# Side-chain substitutions in a minibinder against a ROK family regulator

A helical leucine near the target's N terminus, lying among valines and arginines, was the central residue of the modelled binding site. The target was a ROK family transcriptional regulator from Actinomycetota (possibly a single domain of it), and the binder was a 65-residue minibinder.

Target sequence: MTTVDHLRQVRLGNLRTVLLALVDKPGSRADLAARTGLTKATLSNLTEPLLANGVLVEEPATLTGVGRPSKPLRFHPAGPVAIGVEVNVEHLAVEVLGLDGDTVHRHRVHADNRRATANEVLGRVVGLVEQFTGDRAVLGVGLAVPGVVHDGTVVRAPNLPNLVGEDLAAQLSSRLGREVELDNEANLAALAHLWPKHLAGEDFVHVTADVGIGAGVVLAGEVYRGVSGFAGELGHVVIERDGVECTCGSRGCVERYAGLDVMLRDAGRTHLDDLAEALRTDERARTAVREAGRALGVGLATLMNLFDVPTVVLGGSYAVLHEHLSVAIRSEMDIRVLAGGERHTRLIASPLGEFAVVRGAAGLVTRRTVQQPERLYA

Starting binder sequence: SIMDYDELENYLKEGEAMIKDDDVSNEEIIKFIRRFEKRVPKALPEPRPFGYEVLNQLREKLRAR

Predicted structure:
Amino acid sequence: MTTVDHLRQVRLGNLRTVLLALVDKPGSRADLAARTGLTKATLSNLTEPLLANGVLVEEPATLTGVGRPSKPLRFHPAGPVAIGVEVNVEHLAVEVLGLDGDTVHRHRVHADNRRATANEVLGRVVGLVEQFTGDRAVLGVGLAVPGVVHDGTVVRAPNLPNLVGEDLAAQLSSRLGREVELDNEANLAALAHLWPKHLAGEDFVHVTADVGIGAGVVLAGEVYRGVSGFAGELGHVVIERDGVECTCGSRGCVERYAGLDVMLRDAGRTHLDDLAEALRTDERARTAVREAGRALGVGLATLMNLFDVPTVVLGGSYAVLHEHLSVAIRSEMDIRVLAGGERHTRLIASPLGEFAVVRGAAGLVTRRTVQQPERLYA
Amino acid sequence: SIMDYDELENYLKEGEAMIKDDDVSNEEIIKFIRRFEKRVPKALPEPRPFGYEVLNQLREKLRAR
């Protein structure tokens, strides 16, 4: 490695440090120098090209009544954006996201993607992206799918089998003329709770129910995908050896006891909103959700004993039902997690609602950009 | 004036090319050293040692000849 290569590595590493500080909050060059340990001269040198090309903007000086006025730097409100796209069975969603995590546009539209070819689904995605991109510079596109992703392709997608084996990232990239990254929706929902703001503050498992159970595991500040993309299949962890038959071919999977479809059926309800309201007064609904929470708690306890992760983030339908689920989940985890006597597991209801996946898809791009910031100088 | 990352990189490229060029004259190396050594103290603090590293390698090359 040459001395020129080492210089470039130092420059990019320092730029990454400055950009991470700006993702956290705006600051003057002096403030950023103090927060990063870099000199003010280095801050000015690293940020000047980004001011010139509209990635950053310098705000007017603020007077606090003490000390000299300061001119904070921040990501430009009209600057480059990342685009996140979610493809799901009955909808598409798009989010246009600034480098600071500011949502510029966010939209969901109904689409029957199960009955479409991969080419037709990609055509719908192109239309949606072009509708919301406008004249903003685009850093790239993140694409979320309800399937297992390995080496940039969907290798398994029971709910959208028409996508399996397609190189969706390459095909979409060719059609848009933009870089595309593809990932599983459960992993991207987890990423949305990690980046740009770490909502848990520590390693966690994000778990949700919709069509099936989705989970994403965050270890050492990174989404853990496994060697083949199958990490985090909590829904198929066996909690009852000779239990209920699962469509995966096994028996006793968590999903067959804690899935949204199971709670609705056992409560005699057809929609999540009706179930959530019924929990106020209907004992059948309360029993259904309590039993699902116990089953989910057993599966989560197994996962915690394997990974020693201190926090569970309840997303989607589990966030909606969290008051009733959390009691049962905690009861089972307190008994079964070996570290439970040493450390209480935290349960958090996700605040992100229905846009967690598409937010994570956009975040995939903004995070990569901050981690590999040389493209921002182009 | 401060020597920014771009100016330092250009000097490092020129210096490294001279280090690798067995046919470069001593006169050319000396002229480059004199020009570069005046600027290295003005480099940003973090990358400044790379400037001195290249200067030292060129000085070693002259001594080996």

All structures and binding effects were computed, not measured. Each round was compared with the parent sequence, meaning the best design up to that point.

## Helix 1 and the start of helix 3

Round 1 tested Tyr5Phe + Lys13Met. Binder Tyr5 lay against target Leu7, Arg11 and Leu46 and hydrogen-bonded to Asn14, while binder Lys13 touched target Val4 near the like-charged Arg8. With both substitutions in place, the binder was predicted to bind about as before, and the parent was kept. Phe5 and Met13 preserved the packing, so losing the hydrogen bond may have been offset by relieving the charge repulsion.

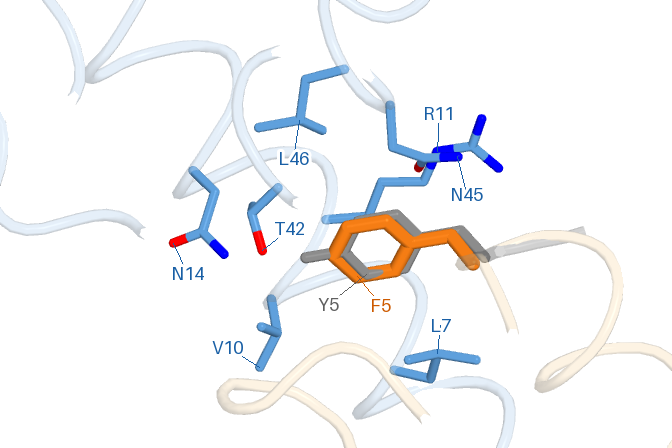
Tyr5Phe, with the old side chain in gray, the new one in orange and target residues, including Leu7, Arg11, Asn14 and Leu46, in blue. Here and below, any dashes link polar atoms that lie close in one sampled model; the text counts only contacts that most of the models share.

Round 2 introduced Ile2Phe + Glu46Gly. Binder Ile2 only grazed target Ala41, whereas binder Glu46 contacted target Leu38 and Thr42, hydrogen-bonding to the latter. The variant's predicted grip was looser than before. It could not be placed reliably on the target, although losing the Glu46 contacts and putting flexible glycine in a helix were plausible costs.

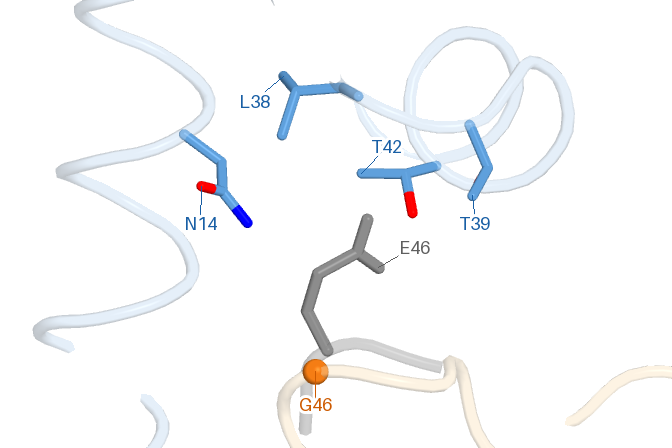
Glu46Gly beside target Asn14, Leu38, Thr39 and Thr42.

Round 3 combined Glu16Asp + Pro47Ile. Binder Glu16 hydrogen-bonded to the side chain and backbone of target Thr3, and binder Pro47 rested on target Leu7. Swapped into the parent sequence, the pair boosted predicted binding and was carried forward. The shorter Asp16 merely brushed target Val4, Ile47 stayed on Leu7, and binder Leu12 gained contact with Val4. Isoleucine may have fitted the leucine better, but neither substitution was tested alone.

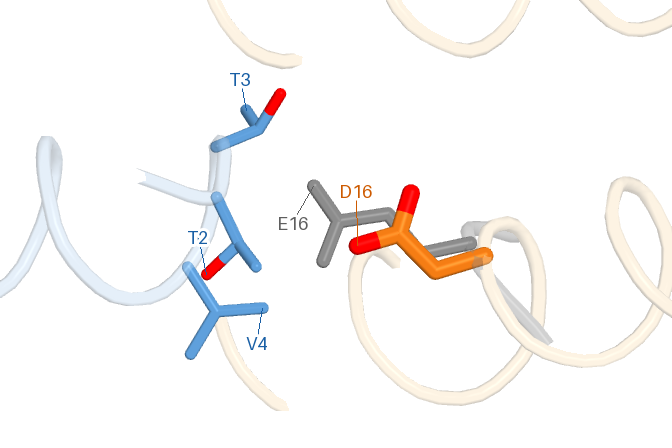
Glu16Asp beside target Thr2, Thr3 and Val4.

## The face opposite the target's N-terminal helix

Round 4 examined Glu9Lys + Phe50Trp. Binder Glu9 touched target Val4 and formed a salt bridge with Arg8, while binder Phe50 sat among target Thr3, His6, Leu7 and Val10. Once these substitutions were made, the binder was predicted to bind far more loosely. No dependable complex emerged; lysine could have repelled the arginine, and tryptophan could have been too bulky.

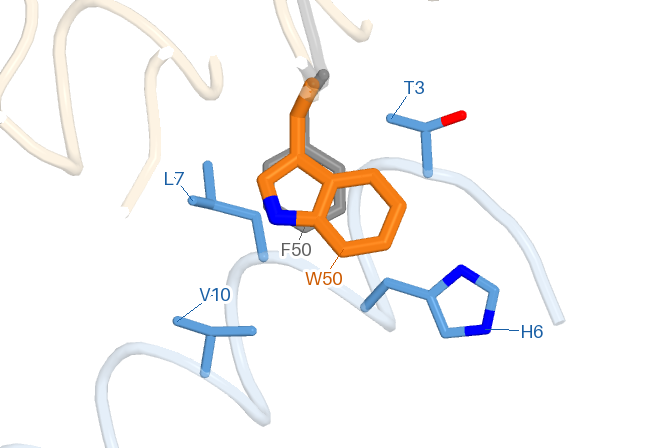
Phe50Trp beside target Thr3, His6, Leu7 and Val10.

Round 5 tested Glu9Gln + Glu46Tyr, replacing the binder glutamates that paired with target Arg8 and hydrogen-bonded to target Thr42, respectively. The computed grip was much looser than the parent's. The binding geometry was uncertain, but removing acidic groups from a surface facing arginines was a plausible cause.

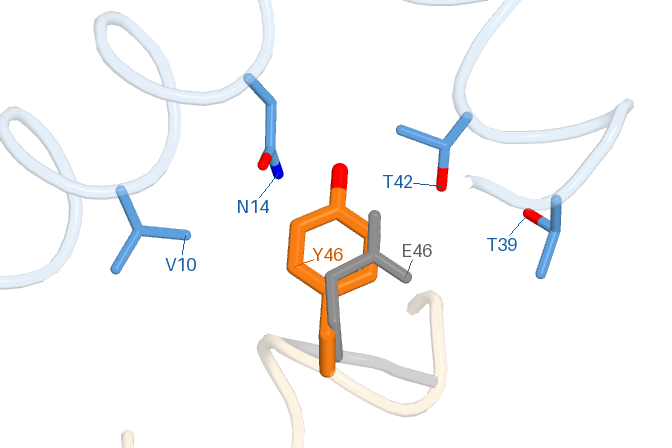
Glu46Tyr, overlaid on the parent's pose, with target Val10, Asn14, Thr39 and Thr42.

## Helix 3 and the preceding loop

Round 6 introduced Gln57Met at a binder position without persistent target contact. The substitution left predicted binding essentially unaltered, and the parent was retained. Methionine also made no lasting contact, consistent with a position outside the main interface.

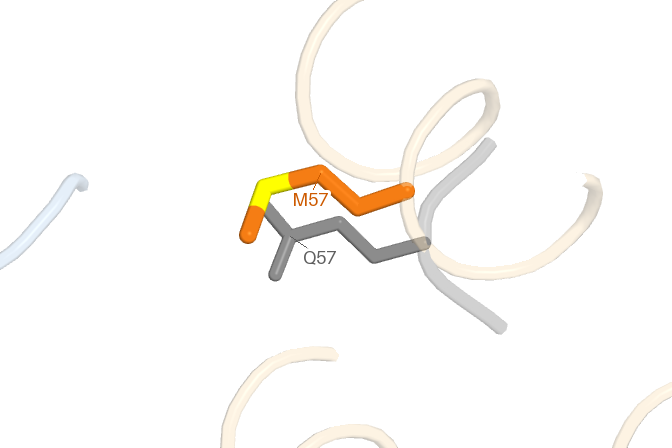
Gln57Met, with no target residue near enough to be drawn.

Round 7 combined Tyr5Phe + Leu44Tyr. Binder Tyr5 still had its original contacts, and binder Leu44 lay against target Ala41 and Asn45. Carrying this pair, the binder was predicted to bind far more loosely. Phe5 touched target Leu7, Val10 and Arg11. Tyr44 hydrogen-bonded to the target's Ala41 backbone and reached Thr42, against which binder Glu46 no longer packed. Since Phe5 had been tolerated in round 1, crowding by Tyr44 was the likelier explanation.

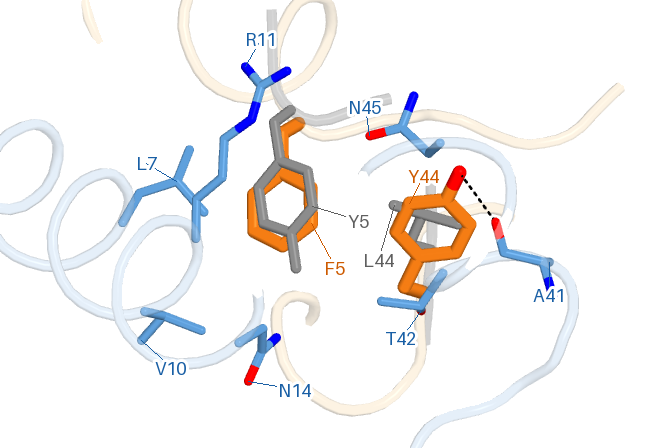
Tyr5Phe + Leu44Tyr with target residues including Leu7, Arg11, Ala41, Thr42 and Asn45.

Round 8 tested Pro45Glu; in the parent, this binder proline had no consistent contact with the target. The variant's modelled grip was tighter than before, and it became the parent sequence. Glu45 lay against target Thr39, and neighbouring binder Glu46 gained packing and a hydrogen bond there. Closer engagement of this polar loop residue probably contributed.

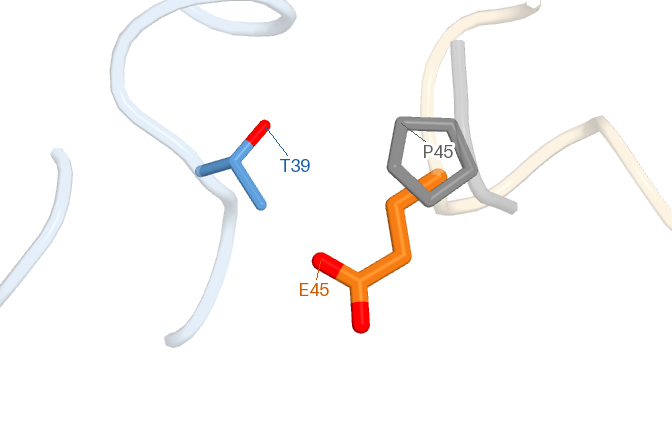
Pro45Glu beside target Thr39.

## The patch around target Leu7 and its arginines

Round 9 examined Phe50Gly, which removed the binder ring lying among target Thr3, His6, Leu7 and Val10. Introduced into the parent, it severely impaired predicted binding. Gly50 scarcely reached Thr3, and binder Glu46 lost its hydrogen bonds to target Thr39. The ring therefore appeared both to bury nonpolar surface and to steady the adjoining contacts.

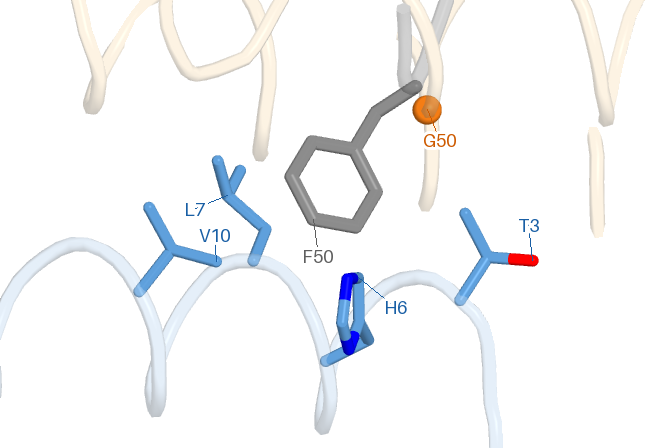
Phe50Gly beside target Thr3, His6, Leu7 and Val10.

Round 10 combined Tyr5Phe + Leu8Gly. Both original binder residues touched target Leu7, and Tyr5 also hydrogen-bonded to target Asn14. With the pair in place, the binder was predicted to bind more tightly, and both substitutions were carried forward. Phe5 lost the hydrogen bond but added contact with target Thr42, while Gly8 only skimmed Leu7. Binder Glu9 gained a salt bridge with target Arg11, and binder Asp16 a hydrogen bond to the target's Thr3 backbone. Smaller side chains may have let helix 1 settle more favorably, although their contributions were not separated.

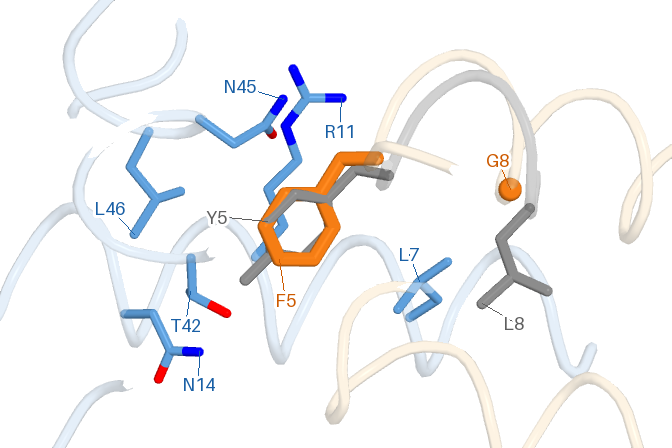
Tyr5Phe + Leu8Gly with target residues including Leu7, Arg11, Asn14, Thr42 and Leu46.

Round 11 introduced Ile47Asp + Gln57Arg. Binder Ile47 rested on target Leu7, and binder Gln57 now grazed target Thr3. The predicted grip was far looser than before. No reliable arrangement was obtained, but pressing a carboxylate against leucine would be costly, and the added arginine might also have contributed.

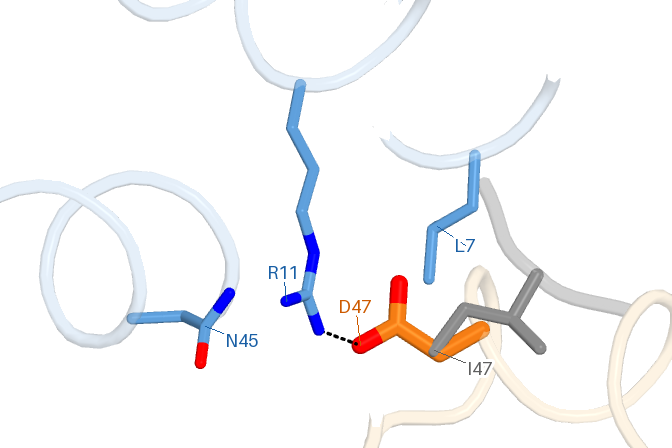
Ile47Asp beside target Leu7, Arg11 and Asn45.

Round 12 tested Glu9Tyr. Binder Glu9 touched target Val4 and Leu7 and formed salt bridges with Arg8 and Arg11. Placed in the parent sequence, the substitution weakened computed binding. Tyr9 kept the packing and hydrogen-bonded to Arg8, but the salt bridges disappeared, as did that between binder Asp6 and target Arg11. New hydrogen bonds from binder Glu45 to target Thr39 and Thr42 apparently did not compensate for the lost charge pairing.

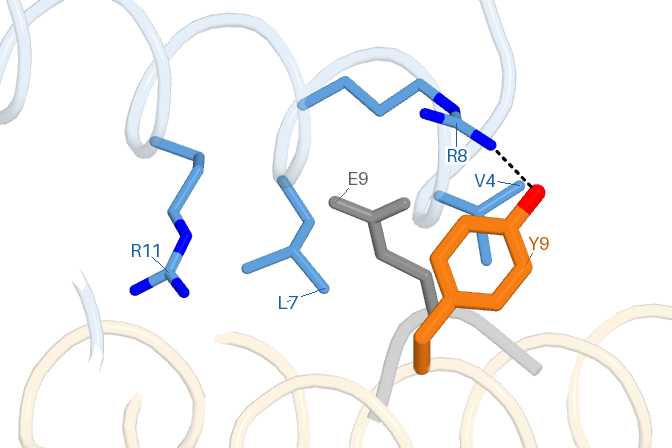
Glu9Tyr beside target Val4, Leu7, Arg8 and Arg11.

Round 13 examined Asp6Ser + Ile47Val. Binder Asp6 paired with target Arg11, and binder Ile47 contacted target Leu7. So substituted, the binder was predicted to bind more loosely. Ser6 made no lasting contact and Val47 stayed on Leu7, while binder Glu46 picked up a salt bridge with Arg11. The lost charge, the smaller nonpolar side chain or both could have been responsible.

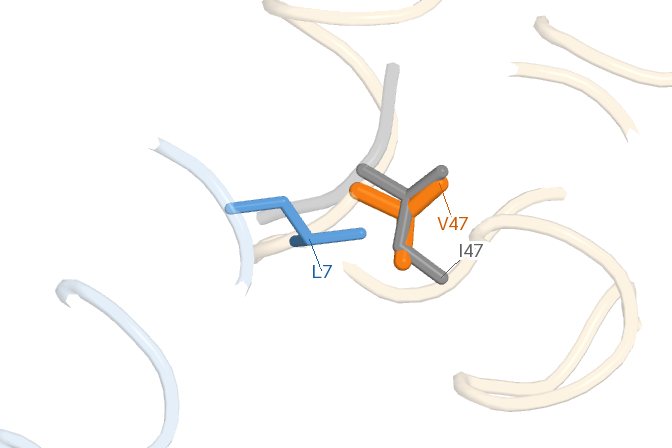
Ile47Val beside target Leu7.

## The whole interface

The best design came from round 10 and carried Tyr5Phe + Leu8Gly + Glu16Asp + Pro45Glu + Pro47Ile. Its interface was modelled with confidence, and its predicted binding was far better than that of the starting design.

Final binder sequence: SIMDFDEGENYLKEGDAMIKDDDVSNEEIIKFIRRFEKRVPKALEEIRPFGYEVLNQLREKLRAR

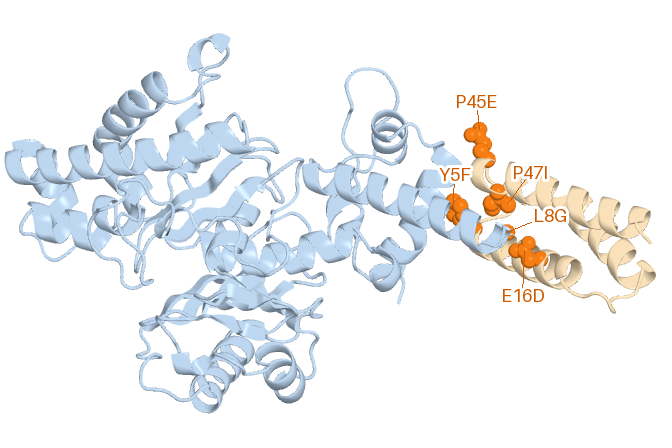
The final complex, with the target in pale blue, the binder in pale orange and side chains that differ from the start as orange spheres.

The predictions favored a nonpolar cluster around target Leu7, formed by binder Phe5, Leu12, Ile47 and Phe50, with the clearest evidence for Phe50. Around it they favored acidic binder residues: Asp6 and Glu9 facing the target's arginines, and Glu45 and Glu46 facing target Thr39 and Thr42. Phe5, Gly8, Asp16 and Ile47 were favored only as members of pairs.

The predictions argued against removing the ring at binder position 50 or the negative charge at position 9. Less directly, paired substitutions argued against larger aromatics at positions 44 and 50, a charged or smaller residue at 47, and loss of the acids at 6 and 46.